Student: Which surface of the target, a putative Se/S carrier protein-like domain-containing protein from Clostridia, does this 80-residue minibinder cover?

The target: MEKEFYVIAFESTHYAIMIEKKLKEKYNIQTIPTPREITASCGLSIKFEGEILEDIKNELIYQKSDMNLLNIYRIIRVGNKKEAEKINWR

The starting binder: NSGLSDAEVERRAIAAVAAQDPRFRRFRERFYAAADPDDLDWTDMREIVRALRRAFEFLEGDTSDPEVRERVYRIADRNR

Structure prediction before any mutation:
Amino acid sequence: MEKEFYVIAFESTHYAIMIEKKLKEKYNIQTIPTPREITASCGLSIKFEGEILEDIKNELIYQKSDMNLLNIYRIIRVGNKKEAEKINWR
Amino acid sequence: NSGLSDAEVERRAIAAVAAQDPRFRRFRERFYAAADPDDLDWTDMREIVRALRRAFEFLEGDTSDPEVRERVYRIADRNR
């Protein structure tokens, strides 16, 4: 597998902390500064690995998460640079 | 933004304080510059997240009972 990981980016810091609290109870996640490749209002993001991508999507749907307040991005290394691709999660 | 509720204004103020925290700003600079983020010391990041969680939980408690919130503030101020 290519070096890749996933990031949840947020439009609200309050929402970021709410989602972080719920996800960390069940999943291996890490709170990071929002990657430069992503435009988002909150400077905090949640990093996770692709093995749990579908579990994360299902949890966000179960939580009835607002698509206007969060997005999922795939971060992949292409040569010496990183690219961010928004993922349809709902 | 003139339509924001008082609670939303307070939530945004909390977020702004965290974004201005020198420990967050320094960590973010190191994070962006790091060849391997796993080599970073993540203590400041964990502490900032914990502080944000506590601040938002405090605000939610105050929102649910405004009279208790005012009483707690007065007691804390006088006894600290």

Tutor: It covers a target helix bearing Thr13, His14 and Ile17, and the neighboring strand around Ile32 and Pro33. All structures and binding effects here come from computation, not measurement.

Student: The first step changes binder glutamate 60 to methionine. This second-helix glutamate hydrogen-bonds to target His14.

Tutor: Computed binding goes down sharply. Methionine finds no steady contact, suggesting that the histidine needs a polar partner here.

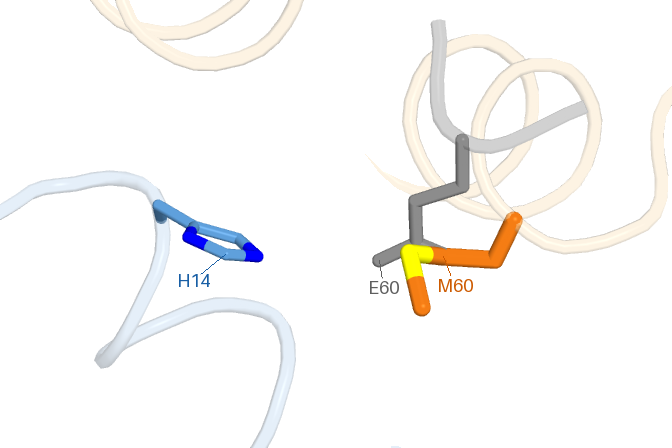
Glutamate 60 to methionine near target His14, with the old side chain gray, the new one orange and target residues blue. The close-ups each come from a single predicted structure, whose polar contacts are dashed; the text counts only contacts that most of the models share.

Student: What about methionine 45 to tryptophan? Also in the second helix, it rests on target Thr31, Ile32 and Pro33.

Tutor: That is a large predicted loss. Tryptophan adds contact with target Leu44 and a hydrogen bond to Thr31's backbone, but the binder shifts and loses first-helix contacts. The ring is probably too bulky.

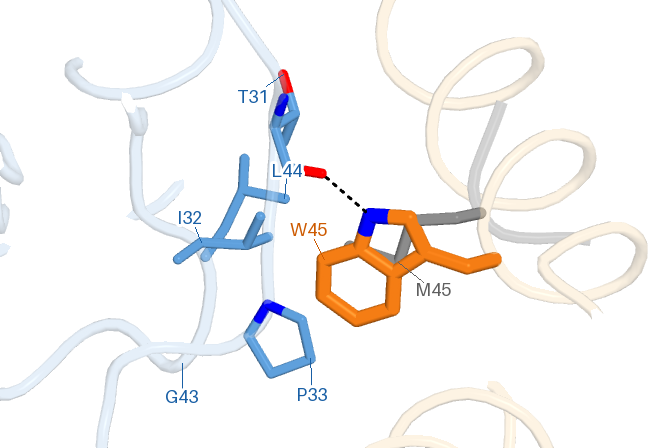
Methionine 45 to tryptophan, with target Thr31, Ile32, Pro33 and Leu44.

Student: And aspartate 21 to methionine, at a first-helix position without steady target contact?

Tutor: It is predicted to be beneficial and becomes the working design. Methionine makes no steady contact either. Binder Phe24 gains target Gly43 and binder Arg53 gains target Lys21, while other contacts disappear, so any effect seems indirect.

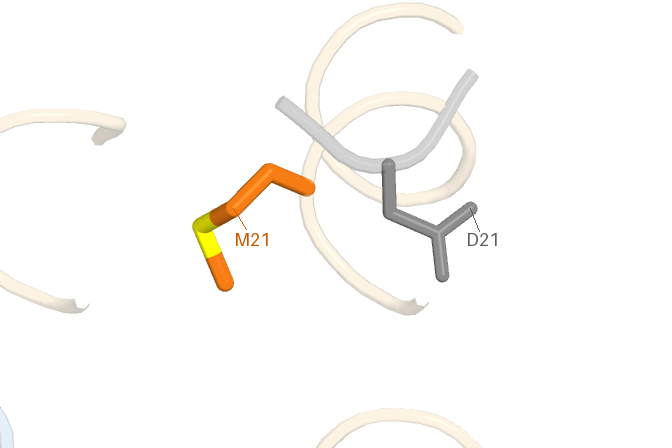
Aspartate 21 to methionine, with no target residue near enough to draw.

Student: Next is phenylalanine 24 to leucine. That first-helix ring lies against target Pro33, Gly43 and Leu44.

Tutor: It is predicted to be neutral, so phenylalanine stays. Leucine keeps only Leu44; a smaller hydrophobic group apparently suffices.

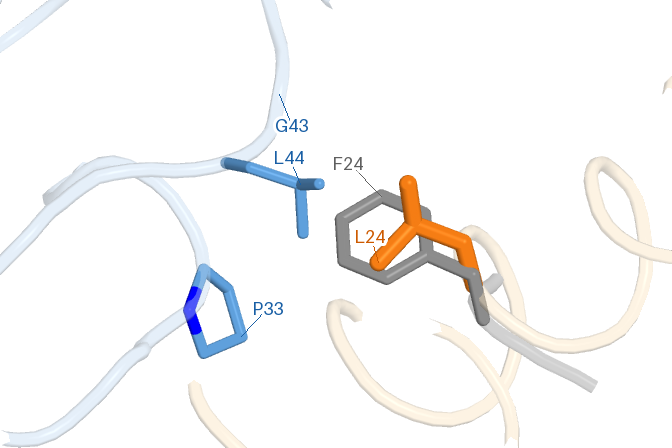
Phenylalanine 24 to leucine, with target Pro33, Gly43 and Leu44.

Student: How does alanine 35 to tryptophan fare? This loop residue has no steady target partner.

Tutor: It ranks about the same and is not kept. Tryptophan reaches target Met1, but touching the chain's end seems to add little.

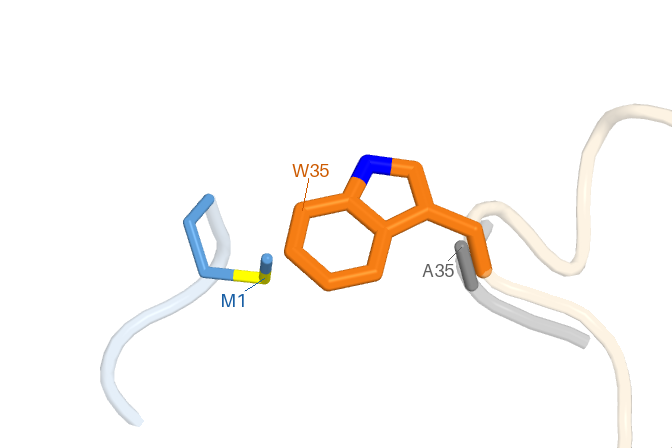
Alanine 35 to tryptophan, with target Met1.

Student: Now come methionine 45 to phenylalanine, tyrosine 73 to phenylalanine and aspartate 77 to glutamate. Met45 touches target Thr31. In the third helix, Tyr73 hydrogen-bonds to target His14, while Asp77 touches target Ser12 and hydrogen-bonds to Thr13.

Tutor: Together they are computed to be unfavorable. Binder Phe45 covers more of the strand, but Phe73 loses the histidine and Glu77 only grazes the target. Lost hydrogen bonds may matter, though no single substitution can be blamed.

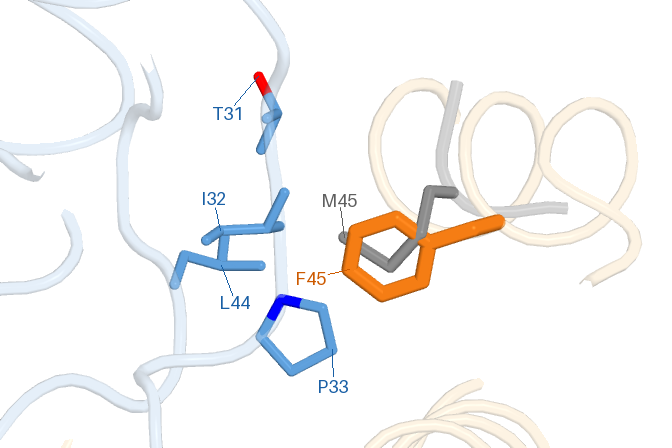
Methionine 45 to phenylalanine, with target Thr31, Ile32, Pro33 and Leu44.

Student: What of phenylalanine 56 to histidine? From the second helix, it covers target Thr13, His14 and Ile17.

Tutor: This ranks worse. The histidine keeps Ile17 and hydrogen-bonds to target His14, but binder Glu60 and Tyr73 lose their bonds to that residue. A polar ring probably disturbs this arrangement.

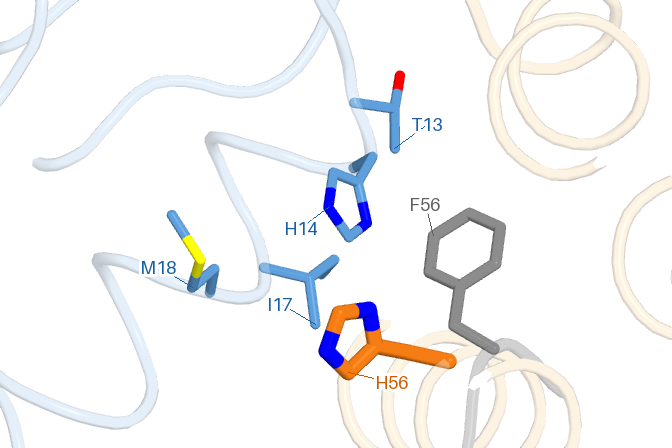
Phenylalanine 56 to histidine, with target Thr13, His14, Ile17 and Met18.

Student: And phenylalanine 56 to glutamate, over those same three residues?

Tutor: Computed binding goes down. Glutamate hydrogen-bonds to target His14 but gives up the packing, and binder Glu57 loses its salt bridge to target Lys21. Both results suggest that hydrophobic cover matters more here than a hydrogen bond.

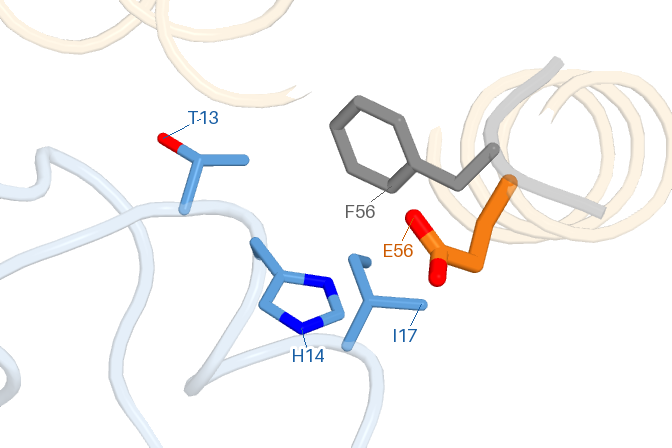
Phenylalanine 56 to glutamate, with target Thr13, His14 and Ile17.

Student: The next step combines tryptophan 42 to glutamine, glutamate 60 to tyrosine and aspartate 77 to threonine. The loop tryptophan lies on target Gln30, Ile32 and Pro33; the acids bond to His14 and Thr13, respectively.

Tutor: The combination is predicted to be strongly deleterious, and the binder cannot be placed reliably. Altering three contact points at once may remove too much support.

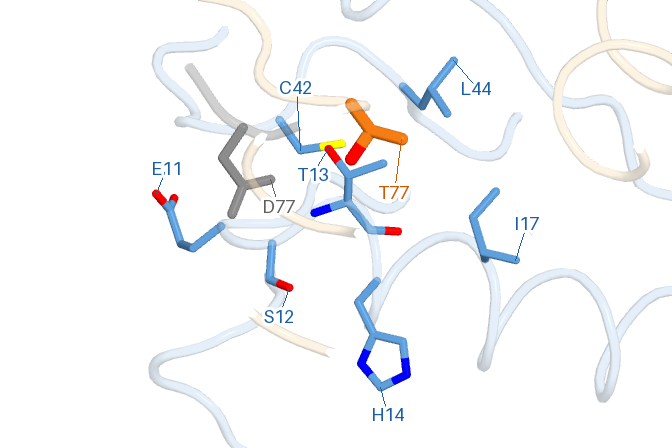
Aspartate 77 to threonine, overlaid on the earlier pose, near target Ser12, Thr13 and His14.

Student: What happens with phenylalanine 31 to arginine? It sits in the first helix against target Ile32 and Pro33.

Tutor: It ranks far worse, with no dependable binding arrangement. A charged group presumably suits this hydrophobic patch poorly.

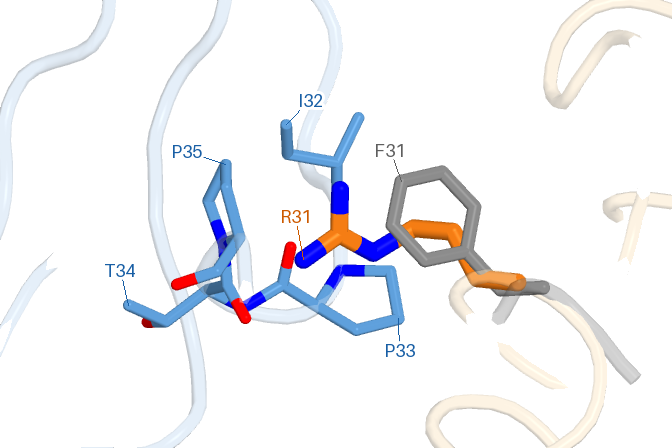
Phenylalanine 31 to arginine, overlaid on the earlier pose, near target Ile32 and Pro33.

Student: Consider alanine 18 to isoleucine, tryptophan 42 to tyrosine and arginine 46 to asparagine. Only the tryptophan has steady contacts, with target Gln30, Ile32 and Pro33.

Tutor: That is a predicted gain, and all three enter the working design. Tyr42 keeps target Gln30 and Ile32, Asn46 in the second helix hydrogen-bonds to Gln30, and Ile18 in the first stays clear. Binder Asp38 also gains a salt bridge to target Lys47. The new polar contacts may help, but the credit is shared.

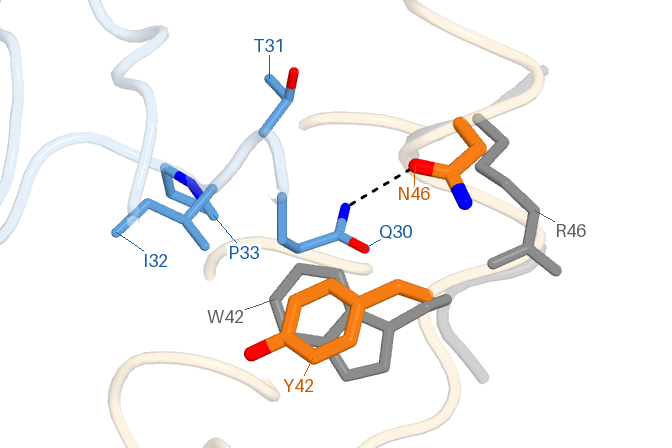
Tryptophan 42 to tyrosine and arginine 46 to asparagine, with target Gln30, Thr31, Ile32 and Pro33.

Student: And aspartate 77 to serine? The aspartate bonds to both the side chain and backbone of target Thr13.

Tutor: Computed binding holds level, and aspartate stays. Serine retains the backbone bond, which may be enough.

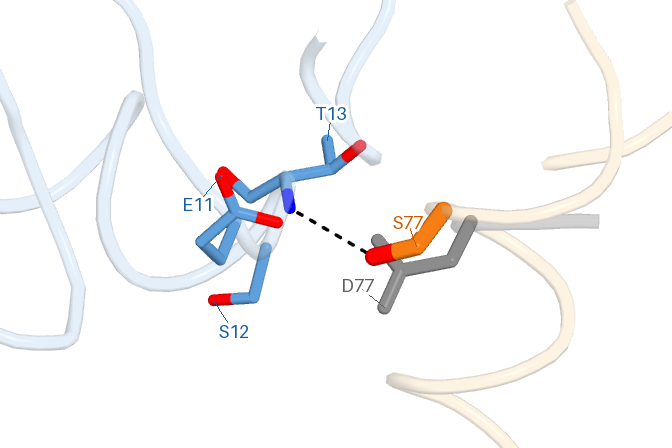
Aspartate 77 to serine, with target Glu11, Ser12 and Thr13.

Student: What about alanine 35 to glutamate, at that loop position without a partner?

Tutor: It is predicted to be neutral and is left out. Glutamate merely brushes target Arg77, consistent with a peripheral position.

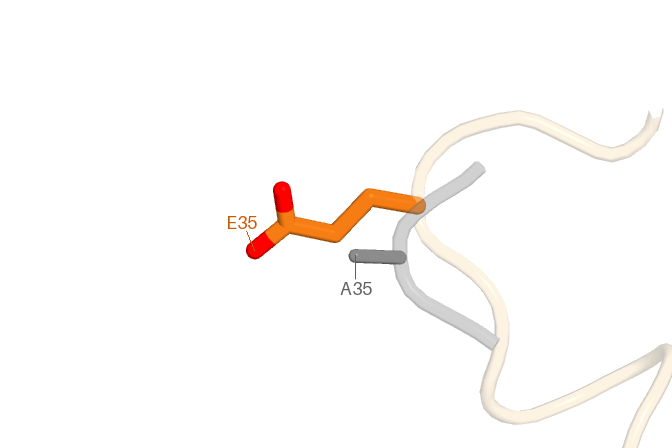
Alanine 35 to glutamate, with no target residue within drawing range.

Student: Suppose alanine 35 to glutamate comes with aspartate 38 to glycine and glycine 61 to serine. Only the loop's Asp38 engages the target, forming salt bridges with Lys3 and Lys47 near the like-charged Glu49.

Tutor: The set ranks about the same, leaving the working design unchanged. The bridges vanish, Glu35 makes a backbone hydrogen bond with target Arg77, and Ser61 stays clear. The bridges may be dispensable, or offset by the other changes.

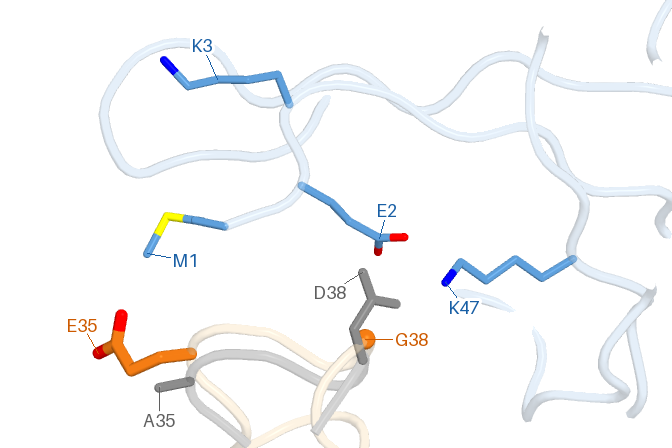
Aspartate 38 to glycine and alanine 35 to glutamate, with target Met1, Glu2, Lys3 and Lys47.

Student: How about alanine 76 to lysine? This third-helix alanine nestles against target Thr13.

Tutor: It is computed to be unfavorable. Lysine only skims target Glu11 and Ser12, and binder Asp77 loses its bond to Thr13's backbone. A long side chain probably spoils the close approach.

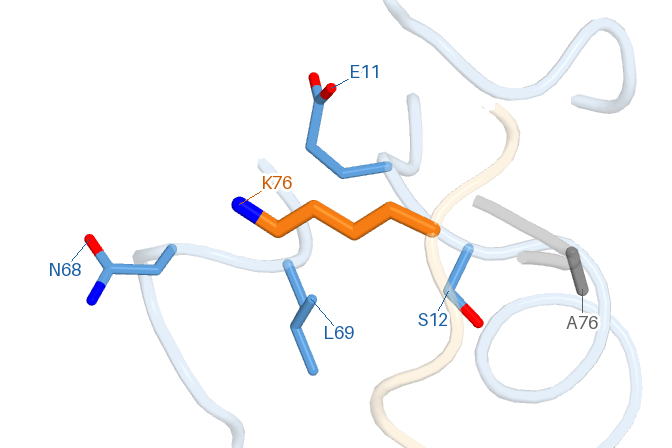
Alanine 76 to lysine, with the old binder overlaid on the new pose, near target Glu11 and Ser12.

Student: Then take phenylalanine 56 to histidine, alanine 76 to histidine and aspartate 77 to tyrosine. All three original residues contact target Thr13, and Phe56 also covers His14 and Ile17.

Tutor: This brings a large predicted loss. His56 retains only target His14, while His76 and Tyr77 hardly reach the target. His56 already ranks worse alone, and bulk near Thr13 may compound that.

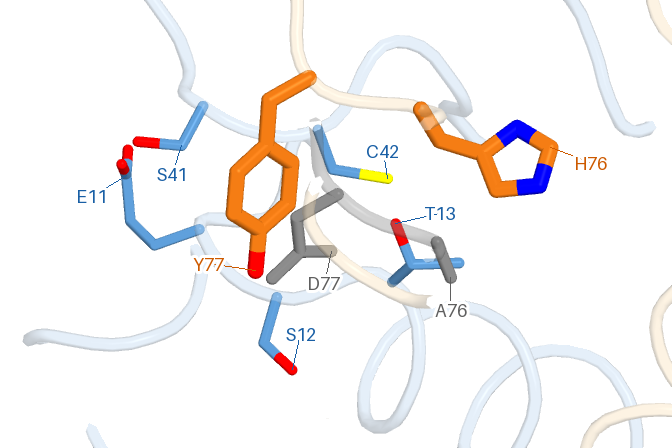
Aspartate 77 to tyrosine and alanine 76 to histidine, with target Ser12, Thr13 and Ser41.

Student: And tyrosine 32 to asparagine? This first-helix tyrosine hydrogen-bonds to target Thr34's backbone, and both packs against and bonds to Arg36.

Tutor: Computed binding hardly moves, so tyrosine stays. Asparagine still touches Arg36 but loses both bonds, which may be inessential or balanced by new packing from binder Phe31 and Pro37.

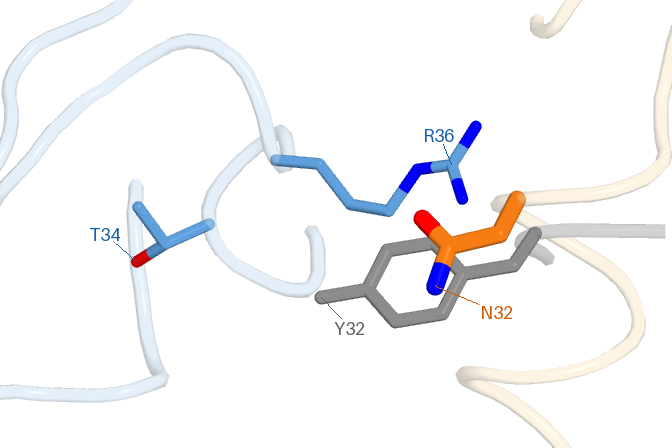
Tyrosine 32 to asparagine, with target Thr34 and Arg36.

Student: Which design ranks best overall?

Tutor: The one carrying aspartate 21 to methionine, alanine 18 to isoleucine, tryptophan 42 to tyrosine and arginine 46 to asparagine. It ranks better than the start, with a confidently predicted interface.

Its sequence: NSGLSDAEVERRAIAAVIAQMPRFRRFRERFYAAADPDDLDYTDMNEIVRALRRAFEFLEGDTSDPEVRERVYRIADRNR

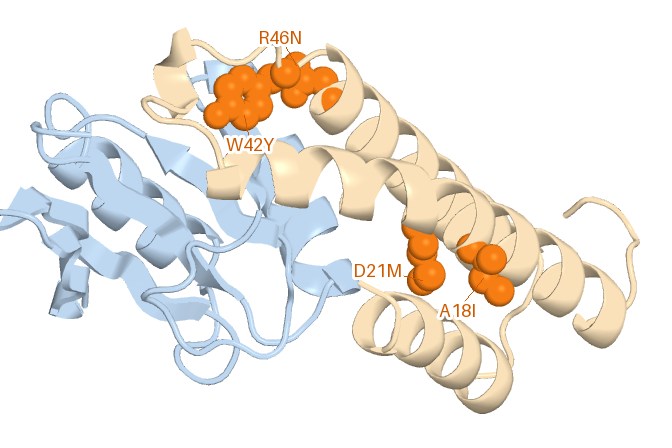
The final complex, with the target pale blue, the binder pale orange and side chains differing from the start as orange spheres.

Student: So what does this target want from a binder?

Tutor: The predictions favor hydrophobic cover in two places: binder Phe56 over target Thr13, His14 and Ile17, and binder Phe31 and flexible Met45 over target Ile32 and Pro33. Around these, they favor hydrogen-bonding partners: Glu60, and possibly Tyr73, for target His14, and aspartate or serine at 77, beside a small Ala76, for target Thr13. Binder Tyr42 and Asn46 suit target Gln30, though their benefit appears only together with Ile18. Binder positions 24, 32 and 35 look more tolerant. The predictions argue against charge at 31, polar groups at 56, bulky rings at 45, long side chains at 76 and losing the acid at 60, even when the replacement makes new contacts.